# Nanobody mutations at the helical face of CAP35_10825

A glutamate stood out on the helical face of the target, UPF0102 protein CAP35_10825 from Chitinophagaceae, amid small alanines and other charged and nonpolar side chains. A script mutated a nanobody against this protein, and each candidate was compared with the best design so far, the incumbent. All structures and outcomes were model predictions, untested by experiment.

Target sequence: MGKHKETGIKGEHIAENFLLKKGYNVLFTNWRSGKKEVDIIAETAGTIVIVEVKTRRNFDFGFPEEAVTPAKQAHLKAAAEVFFDQNRQYQDVRFDIISILLKGDAVAEIKHFEDAFY

Starting nanobody: QVQLVESGGGLVQVGGSLRLSCVVSGSLGDSNILGWYRQAPGKRREMVADIGRRGLKFYAGSVKGRFTISRDNAKKTSYLQMNNVKPEDTGVYYCRLLEATEYWGQGTQVTVSS

Structure prediction before any mutation:
């Protein structure tokens, strides 16, 4: 397992715990349906929250919407459609980004960008 | 190759309604989003509405409750129903197809007059 994959997996666990502490219902981590993949699917107050986790080891921060390419946005929206088709009790969706800065093994910063793109 | 052709633009009075159409020619992939964006003079192009292949809809806050996006997959067409239009809705409306990359139409002018 390469350093980038290990960093991503650690970041997703950190993000999951972060959301749980904020009172979110974490429904799935590493959700897959066919070729559709979503890092975290959570729920808060009846809204499905599709979360993209970005883990970094330096201080280079871009704007949240620039961190998710048009292709990735399309992928996440298509994944949301599949999820809603399988879970018809839900009607509302939000796309969030959680950015995690690691310094060694320690979490230096967590930023949660709600409604990061639409 | 993919082409998008908008139609339905024109002059509309404040509080009125207008329906835009966008026909897509060419192949559509499995993960496609059809949408409408607009650009007023001197401003950035902004999202108005998006609709997924299965009908999941997204709206900018400024148009929610007034505009309705829909699509007909058999006709490869998206529609934007604009109701209760305001002066700030004036601009060039572009159809967008979002797949692995973006495709844009040429735009259709919407002008809201008092």
């Amino acid at each position: 397992m390469g350093k980038h994959k290990e960093t991503g997996i650690k970041g997703e666990h950190i993000a999951e715990n972060f959301l749980l502490k904020k009172g979110y219902n974490v429904l799935f981590t590493n959700w897959r349906s066919g070729k559709k993949e979503v890092d975290i699917i959570a729920e808060t107050a009846g809204t499905i929250v599709i979360v993209e986790v970005k883990t970094r080891r330096n201080f280079d921060f871009g704007f949240p919407e620039e961190a998710v390419t048009p292709a990735k946005q399309a992928h996440l929206k298509a994944a949301a459609e599949v999820f809603f088709d399988q879970n018809r009790q839900y009607q509302d969706v939000r796309f969030d980004i959680i950015s995690i800065l690691l310094k060694g093994d320690a979490v230096a910063e967590i930023k949660h960008f709600e409604d990061a793109f639409y | 190759q993919v082409q998008l052709v908008e139609s339905g633009g024109g002059l509309v009075q404040v509080g009125g309604s207008l329906r835009l159409s966008c026909v897509v020619s060419g192949s559509l992939g499995d993960s496609n989003i059809l949408g409408w964006y607009r650009q007023a003079p001197g401003k950035r192009r902004e999202m108005v509405a998006d609709i997924g292949r299965r009908g999941l809809k997204f709206y900018a806050g400024s148009v929610k409750g007034r505009f309705t996006i829909s699509r007909d997959n058999a006709k490869k067409t998206s529609y934007l129903q604009m109701n209760n239009v305001k002066p700030e809705d004036t601009g060039v409306y572009y159809c967008r197809l979002l797949e692995a990359t973006e495709y844009w139409g040429q735009g259709t002018q919407v002008t809201v007059s008092s």

Residues were numbered sequentially along each chain, not by an antibody scheme. The starting nanobody could not be placed reliably on the target.

## The CDR3 loop

The first candidate carried Ala100Ser in the binder's CDR3, where no contacts could yet be assigned. Predicted binding was essentially unaffected. The added hydroxyl left the binding mode unresolved, and the starting design remained the incumbent.

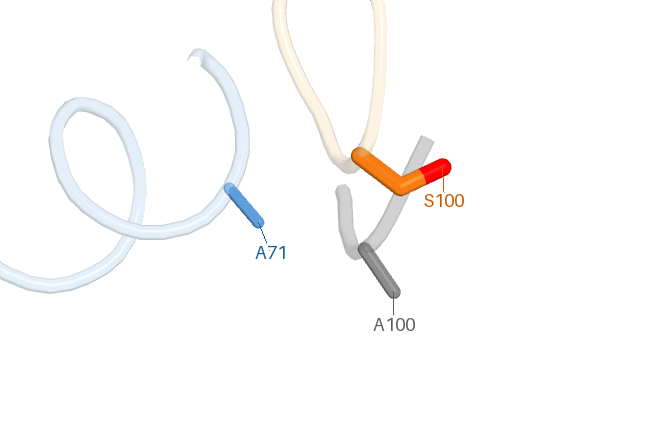
Ala100Ser near target Ala71, with the old side chain in gray, the new one in orange and the target in blue. Throughout, dashed lines are the polar contacts of just the one model drawn; the text counts only contacts that most of the models share.

Leu98Met changed another CDR3 residue with no assignable contacts. It made the nanobody a far better predicted binder and became the incumbent. A defined complex emerged, with Met98 resting against target Ala71 and Ala74. The flexible, unbranched methionine probably fitted this shallow nonpolar patch better than the branched leucine.

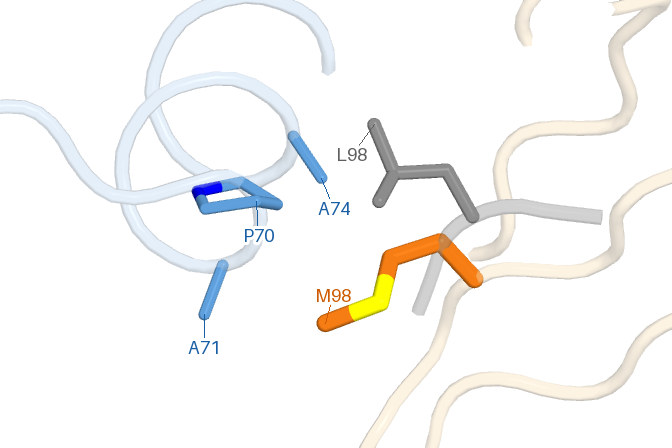
Leu98Met with target Pro70, Ala71 and Ala74.

## CDR2 and CDR3 along the helical face

Arg54Asn + Met98Leu altered both loops. Binder Arg54 had lain against target Glu81 and formed a backbone hydrogen bond to it, while Met98 had covered the two alanines. The computed outcome was a large loss, with no reliable binding mode. Restoring leucine might alone have explained this, so the effect of Asn54 was unknown.

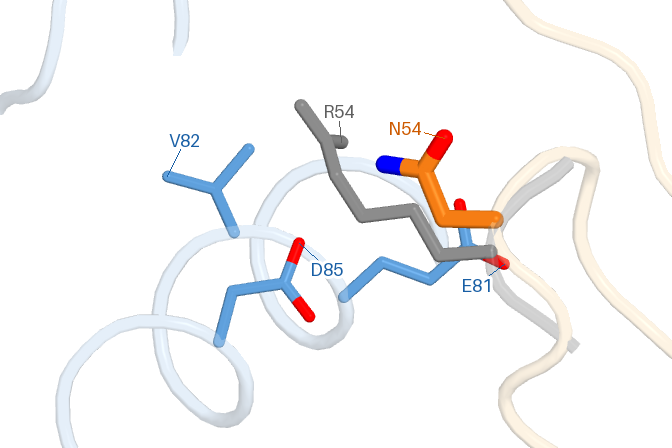
Arg54Asn with target Glu81, Val82 and Asp85.

Gly55Lys + Tyr59His replaced a CDR2 glycine whose backbone bonded to target Glu81 and a tyrosine that grazed target Tyr118. The pair was predicted to be about neutral and was not adopted. Both contacts persisted, consistent with a main-chain bond that did not require glycine and a marginal role for position 59.

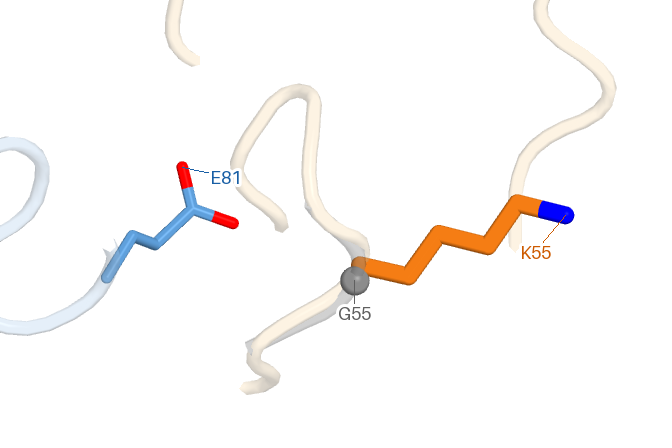
Gly55Lys with target Glu81.

Met98Arg put a charged residue in place of the methionine on target Ala71 and Ala74. This candidate was predicted to bind far more loosely, and its position on the target became uncertain. The alanines offered no partner for a guanidinium group, so length and flexibility were apparently insufficient without nonpolar character.

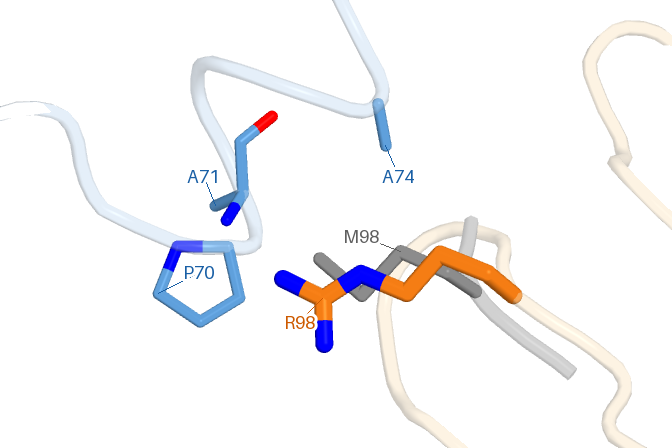
Met98Arg with target Pro70, Ala71 and Ala74.

Arg54Tyr + Tyr59Phe exchanged the binder arginine lying against target Glu81 and removed the hydroxyl from the ring that brushed target Tyr118. Modelled binding suffered. Tyr54 kept the backbone bond and the packing, and Phe59 kept the faint contact, so the contacts did not explain the decline. Losing a positive charge near target Glu81 and Asp85 was a plausible cause, although neither mutation was tried alone.

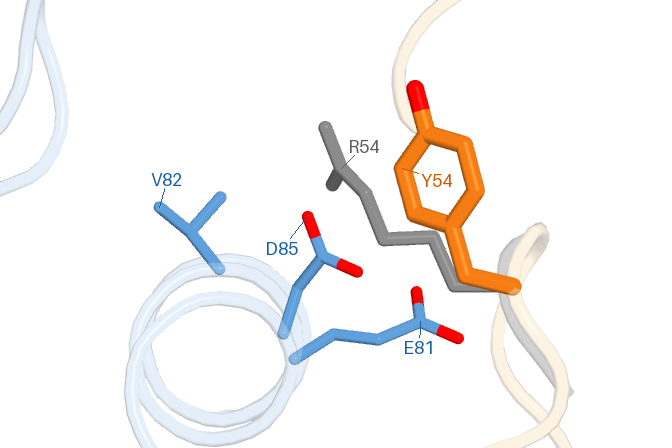
Arg54Tyr with target Glu81, Val82 and Asp85.

## CDR2 opposite Lys77 and Glu81

Gly52Phe + Phe58Ile changed a binder glycine that only just reached target Glu81 and a phenylalanine that lay against target Lys77, Val93 and Phe95. The result was a far poorer predicted binder with no dependable placement. A ring at 52 may have crowded the helix, and isoleucine may have covered less of the nonpolar patch, but this candidate could not separate the two effects.

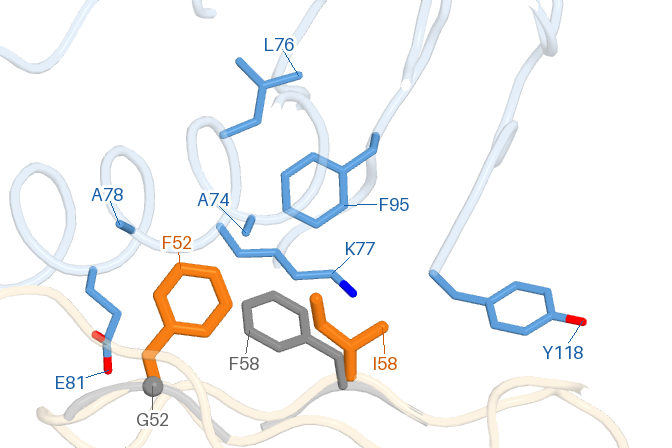
Gly52Phe + Phe58Ile laid onto the earlier design's pose, with target residues including Lys77, Glu81 and Phe95.

Asp50Leu + Gly52Lys replaced the binder's salt-bridge partner for target Lys77, along with the glycine beside Glu81. The predicted outcome was a large loss, and no defined complex remained. Leucine could not pair with Lys77, and the new lysine added bulk and positive charge close to it. Either could have been responsible.

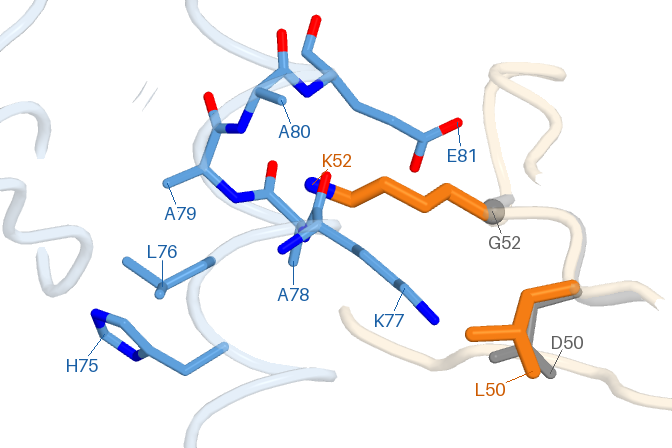
Asp50Leu + Gly52Lys laid onto the earlier design's pose, with target residues including Lys77, Ala78 and Glu81.

Gly52Asn changed only the glycine at the edge of target Glu81. It was computed to be strongly destabilizing for binding, and the model no longer settled on an arrangement. Even a modest polar side chain seemed hard to accommodate here.

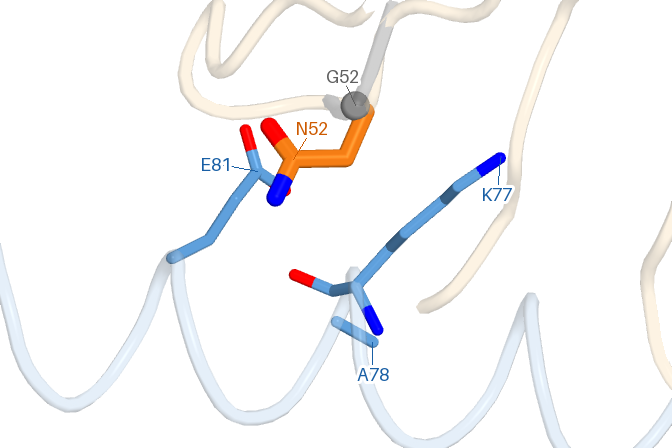
Gly52Asn laid onto the earlier design's pose, with target Lys77, Ala78 and Glu81.

Gly52Phe was then tried alone at the same glancing contact, with binder Phe58 intact. The candidate was predicted to bind much more weakly and again lacked a reliable placement. The ring, probably too large for the space, was thus sufficient to account for the earlier double mutant, leaving the effect of Phe58Ile undetermined.

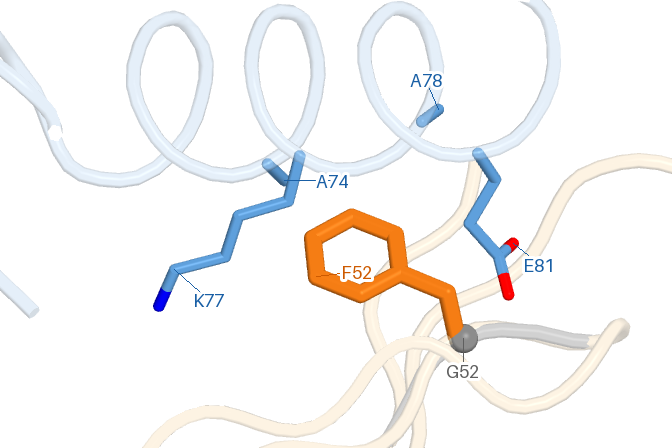
Gly52Phe laid onto the earlier design's pose, with target Ala74, Lys77, Ala78 and Glu81.

Gly52Ala added a methyl group to the glycine that skimmed target Glu81. Predicted binding improved, and this candidate became the incumbent. Ala52 packed against Glu81. The series suggested a small gap that a methyl could fill but that asparagine, lysine and phenylalanine overfilled.

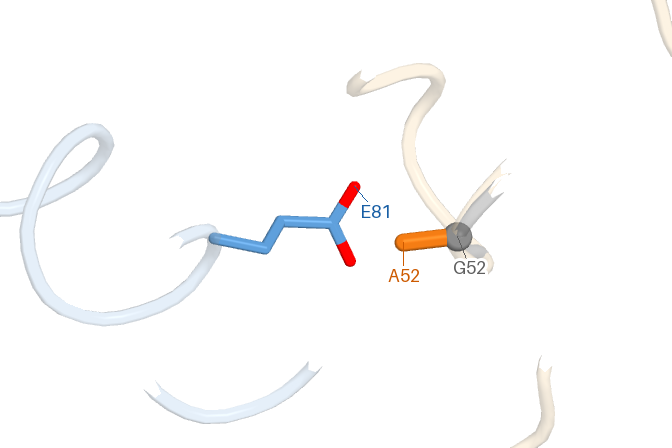
Gly52Ala with target Glu81.

## CDR1 and the neighbouring loops

Ser31Asp + Arg53Tyr changed a CDR1 serine in light contact with target Lys36 and Ala78, and a CDR2 arginine whose backbone bonded to target Glu81. The pair made the nanobody a better predicted binder, and both mutations were carried forward. Asp31 formed a salt bridge with Lys36, Tyr53 kept the backbone bond, and binder Met98 gained contact with target Pro70. The new charge pair was an attractive explanation, but neither mutation was isolated.

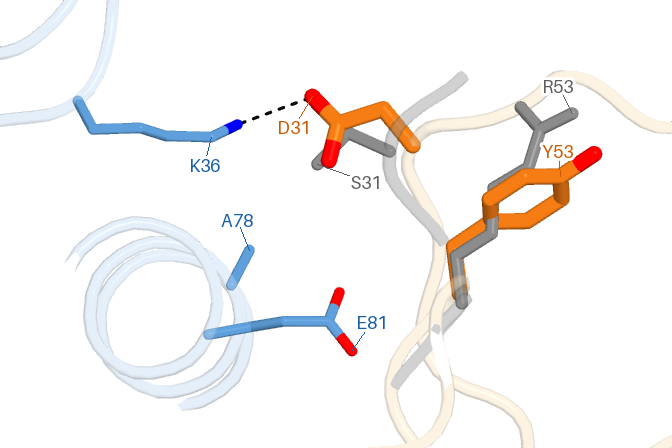
Ser31Asp + Arg53Tyr with target Lys36, Ala78 and Glu81.

Gly55Leu returned to the binder glycine whose backbone bonded to target Glu81. The modelled outcome was a large loss. The bond survived, but Met98 lost its contact with Pro70, hinting at a shift of the binder. Lysine had been tolerated here in an earlier double mutant, so side-chain size alone was an unlikely cause. Leucine's branching or nonpolar character may have suited the loop poorly.

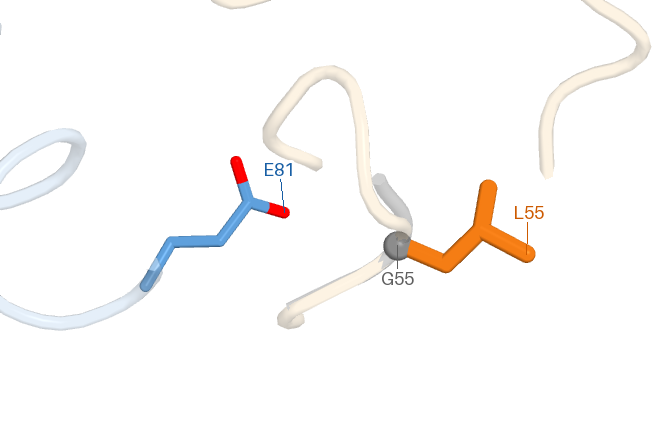
Gly55Leu with target Glu81.

Thr101Asp altered a CDR3 residue with no persistent target contact. The change was about neutral for predicted binding, and the incumbent stood. Asp101 also found no partner, which probably left its charge with little influence.

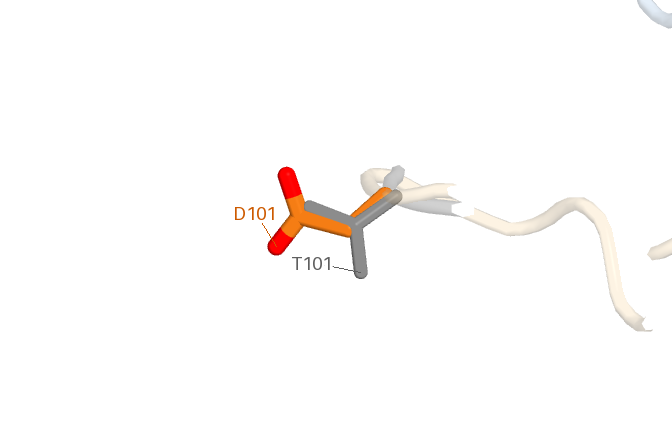
Thr101Asp, with no target residue close enough to be drawn.

Asp31Asn + Tyr53Arg neutralized the binder's partner for target Lys36 and restored arginine where tyrosine had made a backbone bond to Glu81. This candidate was predicted to bind more loosely. Asn31 made a hydrogen bond in place of the salt bridge, and Arg53 only grazed Glu81. Both weakened contacts may have contributed, so the Asp31 and Tyr53 pair was retained without credit to either alone.

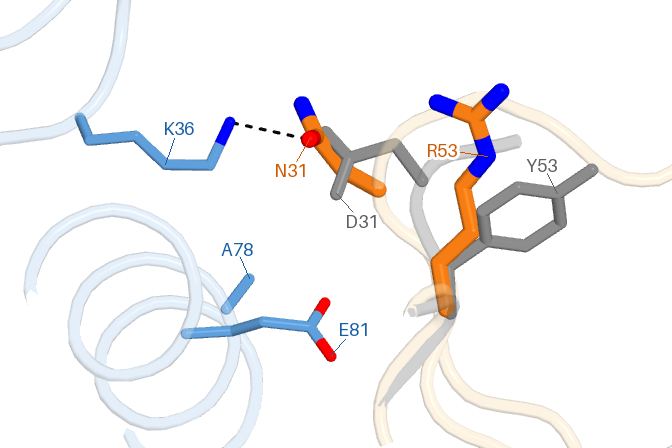
Asp31Asn + Tyr53Arg with target Lys36, Ala78 and Glu81.

Asn32Asp changed the adjacent CDR1 residue, which had no lasting contact with the target. Computed binding was practically unaffected, and the mutation was not kept. Unlike Asp31, Asp32 did not engage Lys36, suggesting that an acid needed precise placement to pair with it.

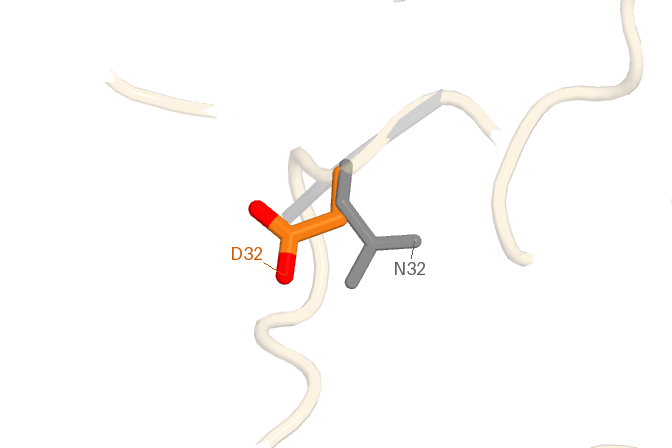
Asn32Asp, with no target residue close enough to be drawn.

Glu99Ala removed a CDR3 charge that had no stable partner on the target. It gave a roughly equivalent predicted binder, and the incumbent was retained. Ala99 likewise stayed clear of the interface.

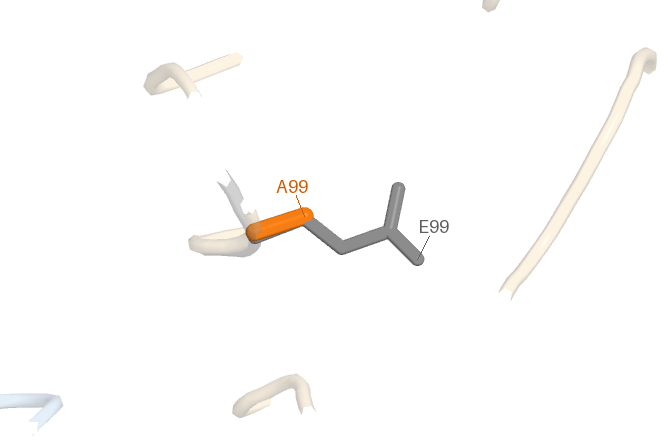
Glu99Ala, with no target residue close enough to be drawn.

## The resulting complex

The best design carried Ser31Asp + Gly52Ala + Arg53Tyr + Leu98Met. It was predicted to bind far better than the starting nanobody, with a confidently modelled interface.

Final nanobody: QVQLVESGGGLVQVGGSLRLSCVVSGSLGDDNILGWYRQAPGKRREMVADIAYRGLKFYAGSVKGRFTISRDNAKKTSYLQMNNVKPEDTGVYYCRLMEATEYWGQGTQVTVSS

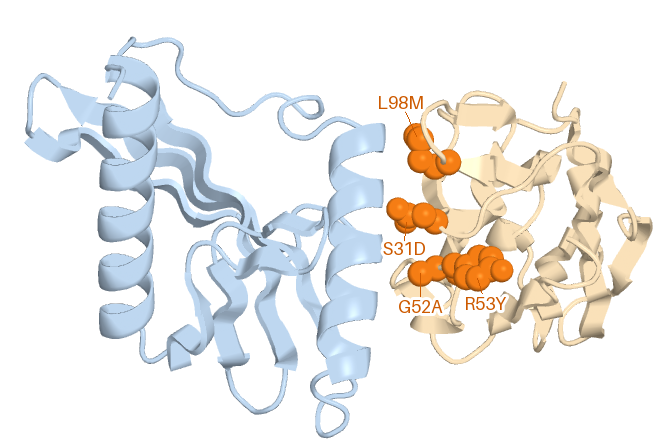
The whole final complex, with the target in pale blue, the binder in pale orange and the side chains that differ from the start as orange spheres.

## What the target wanted from a binder

The predictions favored a CDR2 loop fitted closely around target Glu81, with backbone hydrogen bonds from binder residues 53 through 56. Alanine was the best side chain tried at 52, and glycine was retained at 55. Charge pairs flanked this centre: binder Asp31 with target Lys36, Asp50 with Lys77, and Arg54 with Asp85. Candidates that gave up these charged residues all fared worse, though each also carried a second mutation.

Nonpolar contacts completed the modelled interface. The clearest preference was for methionine at binder position 98, over target Pro70, Ala71 and Ala74. Binder Phe58 covered target Lys77, Val93 and Phe95, and binder Leu56 lay against Ala80, Glu81 and Phe84. Binder Ile33 met target Ala74, while framework Met47 and Ala60 met target Tyr118. The individual contributions of these supporting residues were not tested.

The predictions disfavored side chains larger than alanine at 52, leucine at 55, and leucine or arginine at 98. The mutations tried at binder positions 32, 99, 100 and 101, outside the modelled contacts, made little difference.